Researcher: The target is an N-acetyltransferase from a Methylobacteriaceae bacterium: MNGVSARPPCQASEREVRLSRHRYLIRPLLSADESGLVDMFSRSSPEDIRLRCLGTIKDFPHLAAKRLAGCDSTHEVALVAIDAEASGPGEIVGVVHLVDEPTEPGTAEFDIMVRTDMKGHGVGFQLMKDVLAQARRRGLKKIVGYVFYENRTMLLMASELGFGLEHVETGIVRVTAQL

The starting nanobody is: DVQLVESGGGLVQAGGSLRLSCAASGFAFSSYSMYWGRQAPGKGREWVSGIDSYDGDTAYASSVKGRFTISRDNAKNTLYLQMNNLKPEDTALYYCVKNLSLFPWGPELILLFGYWGQGTQVTVSS

Co-folded model of the target and the binder:
């Protein structure tokens, strides 16, 4: 683990990205993003919200937003996509998150969520490209994620980005990228 | 590789208490919501409790609420279940469970897709 003693903080510079006719900003997640993340997760489908609630009144959007806003930049990377067509600070429309694997140096696990109404605009693909670039700059060698089998869009995107796909349980595909 | 090793089970009389432990390794424990599940003899798996990864917020199945307490020690990569006022219907193999996402999962996803340990037996005699 400590052979790569400390990873640099999340230091990705802010990048403007134009996808089709729509402009997005991709930047590191900031602790001040918590409320914007609550808004983004709250726009998930009712089924996605239901499946991720812990079985209490406390809902998934607040749990996920608090987790991300408190991430440890030493062992984690998080990028947000911002809708740059709006005036003002813009809305968070997607997030990608990497967490170091403590027992396998150079390996990290990722997860990604794009706002339901923004799917199909290429935001997810660009977030993944940018986080992979950050992973390479940090010296990571392998990225792993788990995707529901029925999530055809994510599986196709992972395949196009060069991830290998492996069914590991009924309904779950492990996606792996060598860097 | 992910390993979840449960301990602390045993035989206890109704009304008694037990504390279960789960030693976790092979993943970034503090980054994942963690859960307890159980399987009574001849029955399907049941979600028992969950605890989030950040703030320690907890949830419980209605059958155990008020009697069981889930907790975690991120410095020791250990999940706990304090079980009080045990009843014969709590007799089951108890499992430590991890989701496969950095986002929290609810009971349905845990029952379908969770990573379950080997289990520790709890037997409550009347």
């Amino acid at each position: 683990m400590n052979g790569v003693s400390a990873r640099p903080p999340c230091q990705a510079s802010e990048r403007e990205v134009r996808l089709s006719r729509h402009r997005y900003l991709i930047r590191p997640l900031l602790s001040a993003d918590e409320s914007g993340l609550v808004d983004m997760f709250s726009r998930s489908s009712p089924e996605d919200i239901r499946l991720r609630c812990l079985g209490t009144i406390k809902d998934f959007p607040h749990l996920a937003a608090k987790r991300l806003a408190g991430c440890d930049s030493t062992h984690e990377v998080a990028l947000v996509a911002i809708d740059a067509e709006a005036s003002g600070p813009g809305e968070i429309v997607g997030v990608v998150h990497l967490v170091d694997e403590p027992t396998e140096p150079g390996t990290a696990e990722f997860d990604i969520m794009v706002r339901t109404d923004m799917k199909g605009h290429g935001v997810g693909f660009q977030l993944m490209k940018d986080v992979l670039a950050q992973a390479r700059r940090r010296g990571l060698k392998k990225i792993v994620g788990y995707v529901f089998y029925e999530n055809r869009t994510m599986l196709l995107m992972a395949s196009e980005l060069g991830f290998g796909l492996e069914h590991v349980e009924t309904g779950i595909v492990r996606v792996t990228a060598q860097l | 590789d992910v390993q979840l090793v449960e301990s602390g089970g045993g035989l206890v009389q109704a009304g008694g208490s037990l504390r279960l432990s789960c030693a976790a390794s092979g993943f970034a424990f503090s980054s994942y919501s963690m859960y307890w599940g159980r399987q009574a003899p001849g029955k399907g798996r049941e979600w028992v409790s969950g605890i989030d990864s950040y703030d320690g917020d907890t949830a419980y199945a209605s059958s155990v609420k008020g009697r069981f307490t889930i907790s975690r020690d991120n410095a020791k990569n250990t999940l706990y279940l304090q079980m009080n006022n045990l009843k014969p219907e709590d007799t089951a193999l108890y499992y430590c469970v991890k989701n496969l996402s950095l986002f929290p999962w609810g009971p349905e996803l845990i029952l379908l897709f969770g990573y379950w340990g080997q289990g520790t037996q709890v037997t409550v005699s009347s």

Modeller: None of these binders has been made or assayed, so all structures and binding effects are predictions.

Researcher: The first round changes binder Thr58 to Leu, in CDR2. What happens?

Modeller: Predicted binding is greatly reduced. Thr58 only grazes target Thr56, and Leu finds no lasting partner. Elsewhere, binder Tyr35 leaves target Leu54, and binder Gly106 loses its backbone hydrogen bond to target Leu51. The contacts at position 58 do not explain these losses.

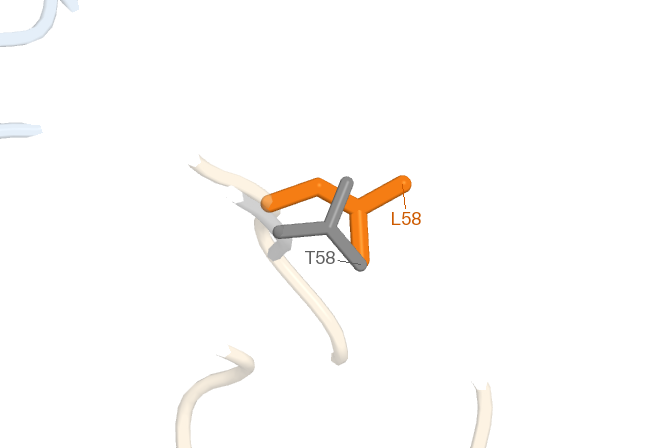
Binder Thr58 to Leu, with the old side chain gray and the new one orange; target residues, blue in close-ups, are too distant to appear here. Each close-up shows one of several predicted models, with close polar atoms joined by dashes; only those that persist from model to model count as bonds in the text.

Researcher: What about binder Leu102 to Phe, in CDR3?

Modeller: It is far inferior by the score. Leu102 rests against target His97, Val99, Phe110 and Asp111, with a backbone hydrogen bond to that aspartate. With Phe, the binder cannot be placed reliably, perhaps because a rigid ring fits poorly there.

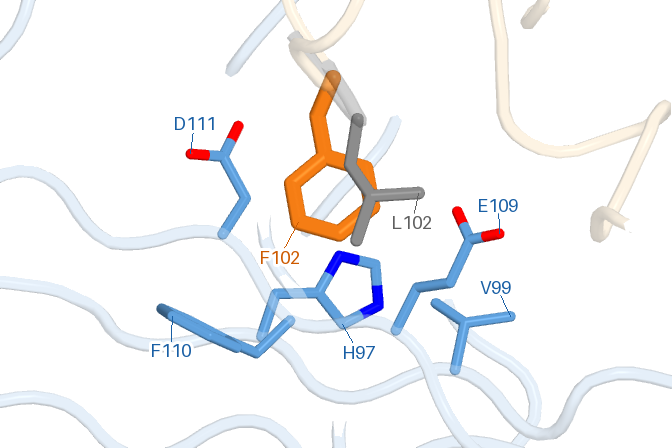
Binder Leu102 to Phe, with target His97, Val99, Glu109, Phe110 and Asp111.

Researcher: And binder Phe113 to Val?

Modeller: Predicted binding is sharply reduced. The ring lies against target Phe148, Thr170, Gly171 and Ile172, and the Val variant yields no dependable complex. Val is also hydrophobic, but probably too short to cover this patch.

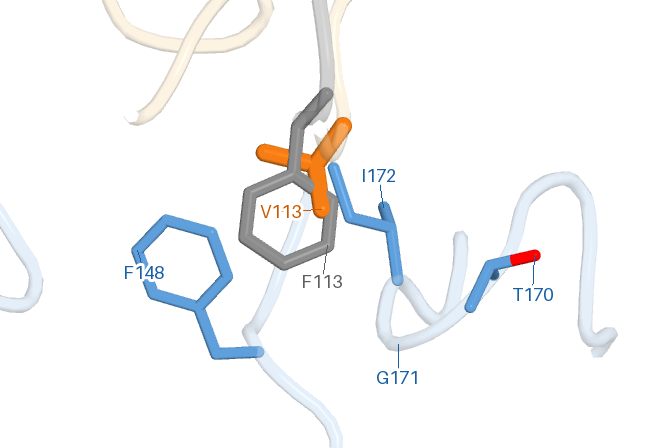
Binder Phe113 to Val, beside target Phe148, Thr170, Gly171 and Ile172.

Researcher: How does binder Leu109 to Phe fare?

Modeller: By the score it is far inferior, so the starting design remains the running best. Leu109 makes nonpolar contact with target Leu51 and Phe148. With Phe the binding arrangement is uncertain; the larger, flatter side chain may crowd those neighbours.

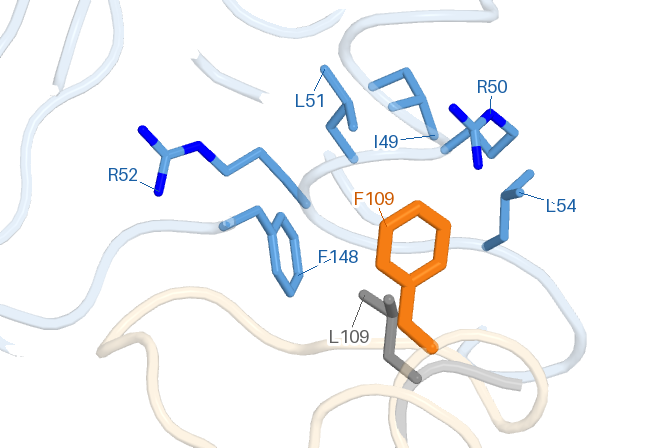
Binder Leu109 to Phe, among target residues including Leu51, Leu54 and Phe148.

Researcher: What if binder Thr58 to Asn and Leu102 to Arg come together?

Modeller: Predicted binding is improved, and both enter the running best. Asn58 has no persistent target contact. The binder shifts, and Arg102 keeps target Val99, meets target Pro102, and hydrogen bonds to the backbone of target Asp100 and, through its own backbone, to target Glu109. Its length and polar tip may outweigh repulsion from nearby target Arg67.

Binder Tyr32 switches its hydrogen bond from target Glu109 to Glu101, while binder Ser101 gains one to target Glu109. Binder Phe103 reaches target His97, and binder Asp52 leaves target Leu63. Neither substitution appears alone, so the credit belongs to the pair.

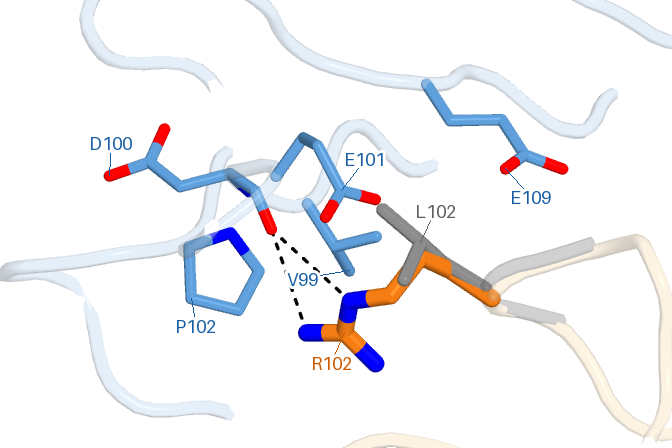
Binder Leu102 to Arg, with the old binder overlaid on the new pose, near target Val99, Asp100, Pro102 and Glu109.

Researcher: On that background, what does binder Tyr35 to Leu do in CDR1?

Modeller: It is superior by the score and becomes the running best. Tyr35 sits against target Leu54, which Leu only brushes, and binder Asp57 gains a hydrogen bond to target Thr56. The smaller side chain may let CDR2 settle more favorably.

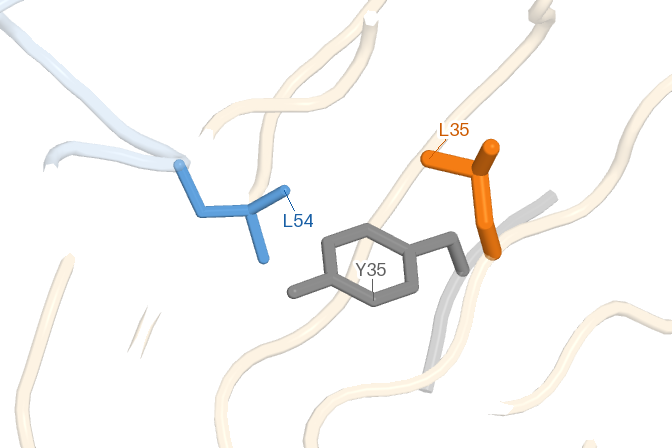
Binder Tyr35 to Leu, beside target Leu54.

Researcher: How about binder Pro107 to Ser with Phe113 to Met?

Modeller: Together they leave predicted binding much reduced. In the running best, Pro107 leans on target Leu54, and Phe113 on target Glu169, Gly171 and Ile172. Both replacements make only glancing contact. Binder Gly106 gains a backbone hydrogen bond to target Cys53, but binder Asp57, Ala59 and Trp105 lose their respective interactions with target Thr56, Leu54 and Ile172. A looser loop or poorer nonpolar coverage could be responsible, though the two substitutions cannot be separated.

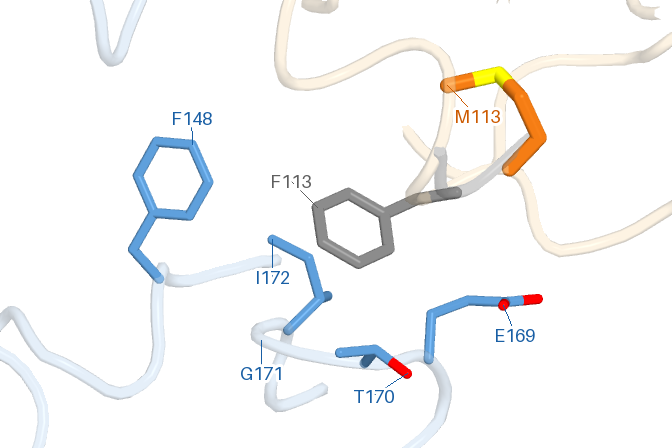
Binder Phe113 to Met, with target Phe148, Glu169, Thr170, Gly171 and Ile172.

Researcher: What comes of binder Asp57 to Tyr plus Arg102 to Trp?

Modeller: That pair is far inferior by the score, and no trustworthy placement emerges. It removes charges that sit near like charges, on target Asp59 and Arg67, but also the side chains that hydrogen bond to target Thr56 and Asp100. Either bulky ring might be hard to accommodate.

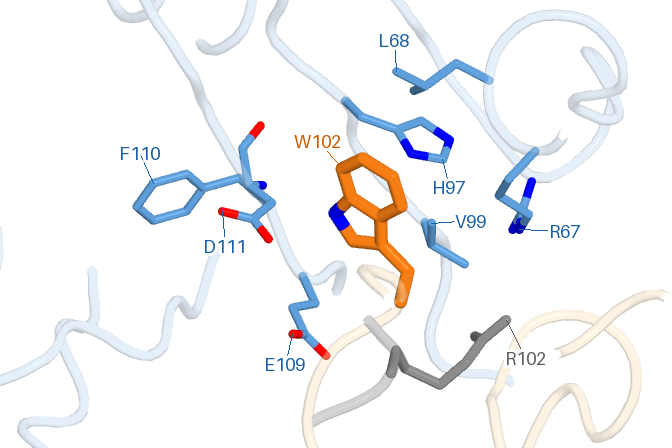
Binder Arg102 to Trp, among target residues including Arg67, His97, Val99 and Glu109.

Researcher: And binder Gly106 to Asp?

Modeller: Predicted binding is strongly reduced. Gly106 hydrogen bonds to target Leu51, backbone to backbone, whereas the Asp variant has no convincing bound arrangement. Such a close approach probably leaves little room for a charged side chain.

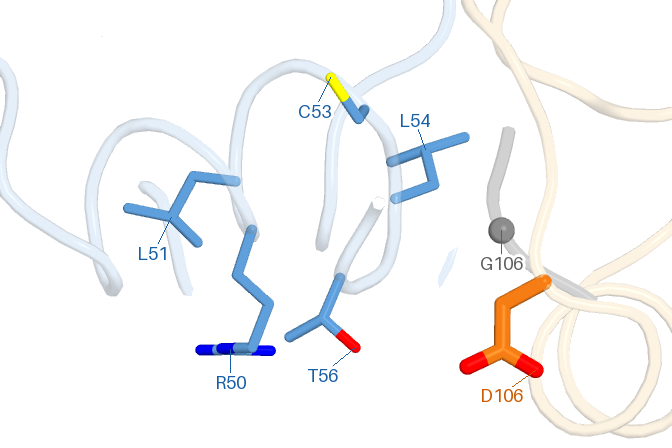
Binder Gly106 to Asp, near target Arg50, Leu51, Cys53, Leu54 and Thr56.

Researcher: This round combines binder Phe103 to Asn and Ile110 to Glu. What is the result?

Modeller: The variant is far inferior by the score. Phe103 spreads across target strand residues His97, Val99, Glu109, Phe110 and Asp111, while binder Ile110 just skims target Leu54. With both made polar, the complex is uncertain. Losing the ring seems the likelier cause, but this round cannot establish that.

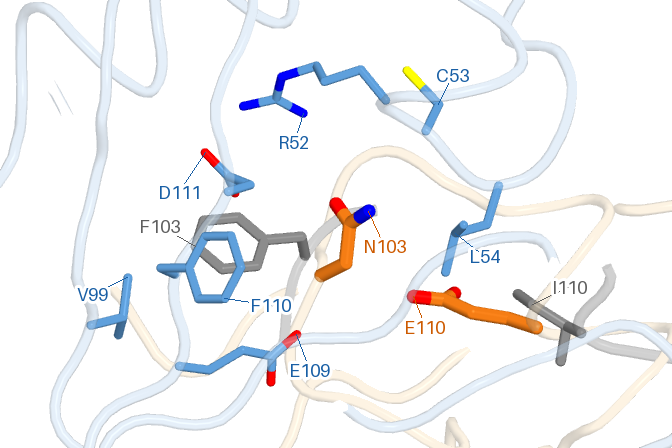
Binder Phe103 to Asn and Ile110 to Glu, with target residues including Leu54, Val99 and Phe110.

Researcher: What about binder Phe103 to Val alone?

Modeller: Predicted binding is again greatly reduced, and the binder has no reliable position. Hydrophobicity alone appears insufficient, which suggests that the target's strands favor the reach and broad face of the ring.

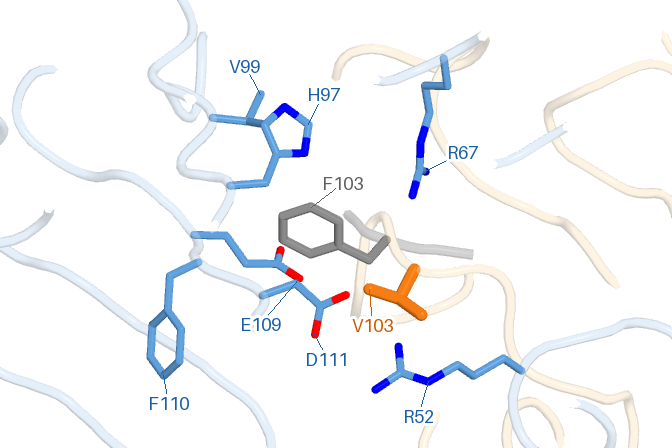
Binder Phe103 to Val, with target residues including His97, Val99, Phe110 and Asp111.

Researcher: How does binder Arg102 to Asp compare?

Modeller: By the score, it is far inferior to the running best. A negative charge might seem suited to target Arg67, yet no credible complex results. Asp probably cannot replace arginine's hydrogen bond to the target Asp100 backbone, and target Glu109 may repel it.

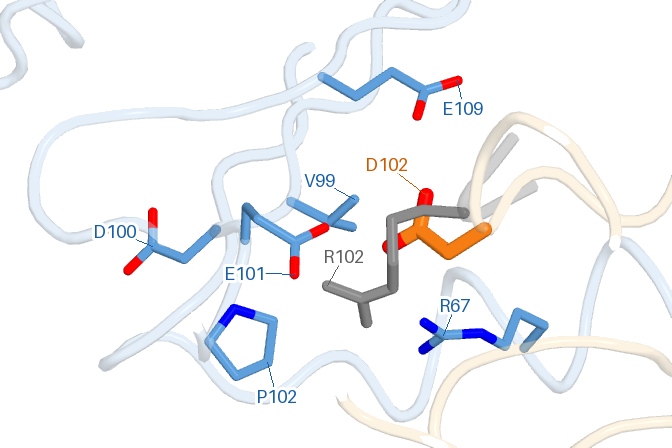
Binder Arg102 to Asp, overlaid on the earlier design's pose, with target residues including Arg67, Asp100 and Glu109.

Researcher: And binder Arg102 to Gly?

Modeller: This substitution leaves predicted binding much reduced. Gly makes only faint contacts, and the binder shifts. Binder Tyr54 trades target Arg67 for Leu63, and binder Leu100 and Phe103 pick up target Pro102 and Phe41, respectively. Binder Ala28 loses target Pro102, and binder Tyr32 its hydrogen bond to target Glu101. Arginine may therefore help hold the orientation that engages CDR1.

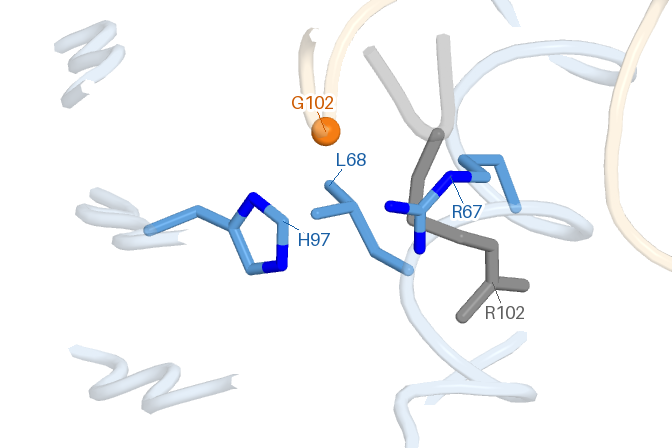
Binder Arg102 to Gly, with the old binder overlaid on the new pose, near target Arg67, Leu68 and His97.

Researcher: What does binder Ile51 to Leu do in CDR2?

Modeller: Predicted binding is essentially unchanged, and the running best keeps Ile. Both isomers scarcely reach target Leu54, which may explain the tolerance. Binder Asp57 loses its hydrogen bond to target Thr56, so that bond seems dispensable.

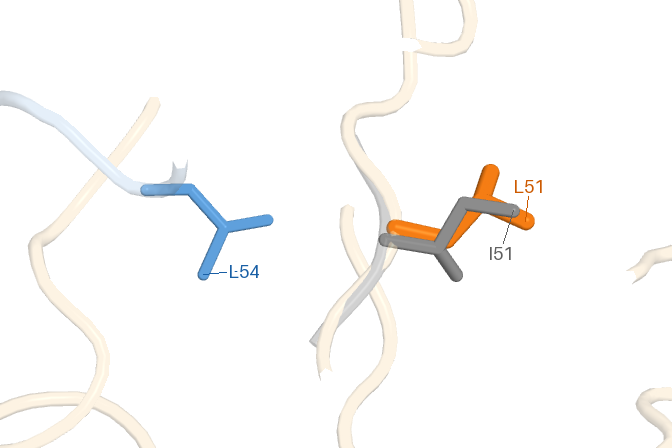
Binder Ile51 to Leu, beside target Leu54.

Researcher: And binder Ser101 to His?

Modeller: It is far inferior by the score. Ser101 hydrogen bonds to target Glu109 and nestles against target Tyr146. His gives no well-defined complex, plausibly because its ring is too large for a space that suits a hydroxyl.

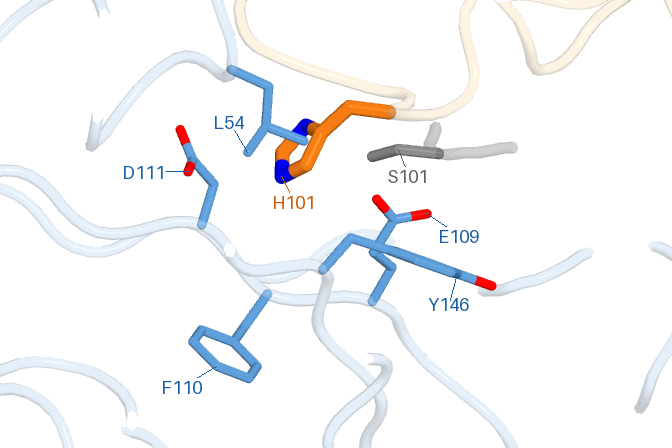
Binder Ser101 to His, with target residues including Glu109, Asp111 and Tyr146.

Researcher: Which design is best overall?

Modeller: The one carrying binder Tyr35 to Leu, Thr58 to Asn and Leu102 to Arg. Its predicted binding is greatly improved over the start, and its interface is modelled with confidence.

Its sequence is: DVQLVESGGGLVQAGGSLRLSCAASGFAFSSYSMLWGRQAPGKGREWVSGIDSYDGDNAYASSVKGRFTISRDNAKNTLYLQMNNLKPEDTALYYCVKNLSRFPWGPELILLFGYWGQGTQVTVSS

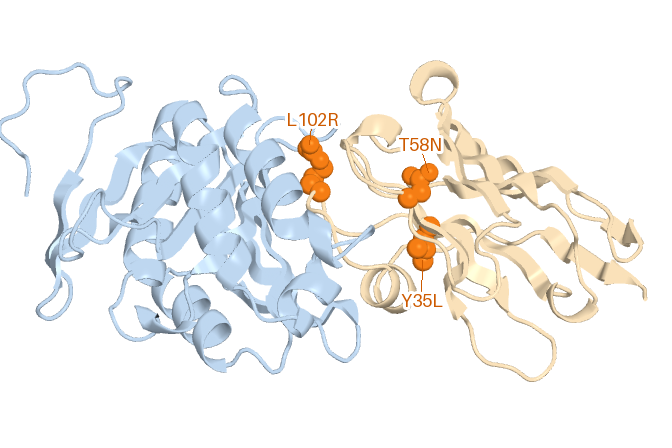
The whole final complex, with the target pale blue, the binder pale orange and the side chains that differ from the start as orange spheres.

Researcher: What does this target want from a binder?

Modeller: The predictions favor an interface carried mainly by CDR3. For packing, they favor aromatic binder Phe103 on the strands around target Val99, binder Phe113 beside target Ile172, and aliphatic binder Leu109 against target Leu51 and Phe148. For hydrogen bonds, they favor small binder Ser101 at target Glu109, long binder Arg102 reaching the target Asp100 backbone, and binder Gly106 close against target Leu51.

Nearby, Leu is preferred to Tyr at binder position 35. Modelled salt bridges join binder Asp55 to target Lys66 and binder Glu108 to target Arg50, though no round probes them.

On the binder, the predictions argue against shrinking the rings at 103 and 113, adding bulk at 101, 106 or 109, putting Leu at 58, or placing an aromatic, Asp or Gly at 102. A nearby like charge is a poor reason, on its own, to replace a side chain that also packs and hydrogen bonds.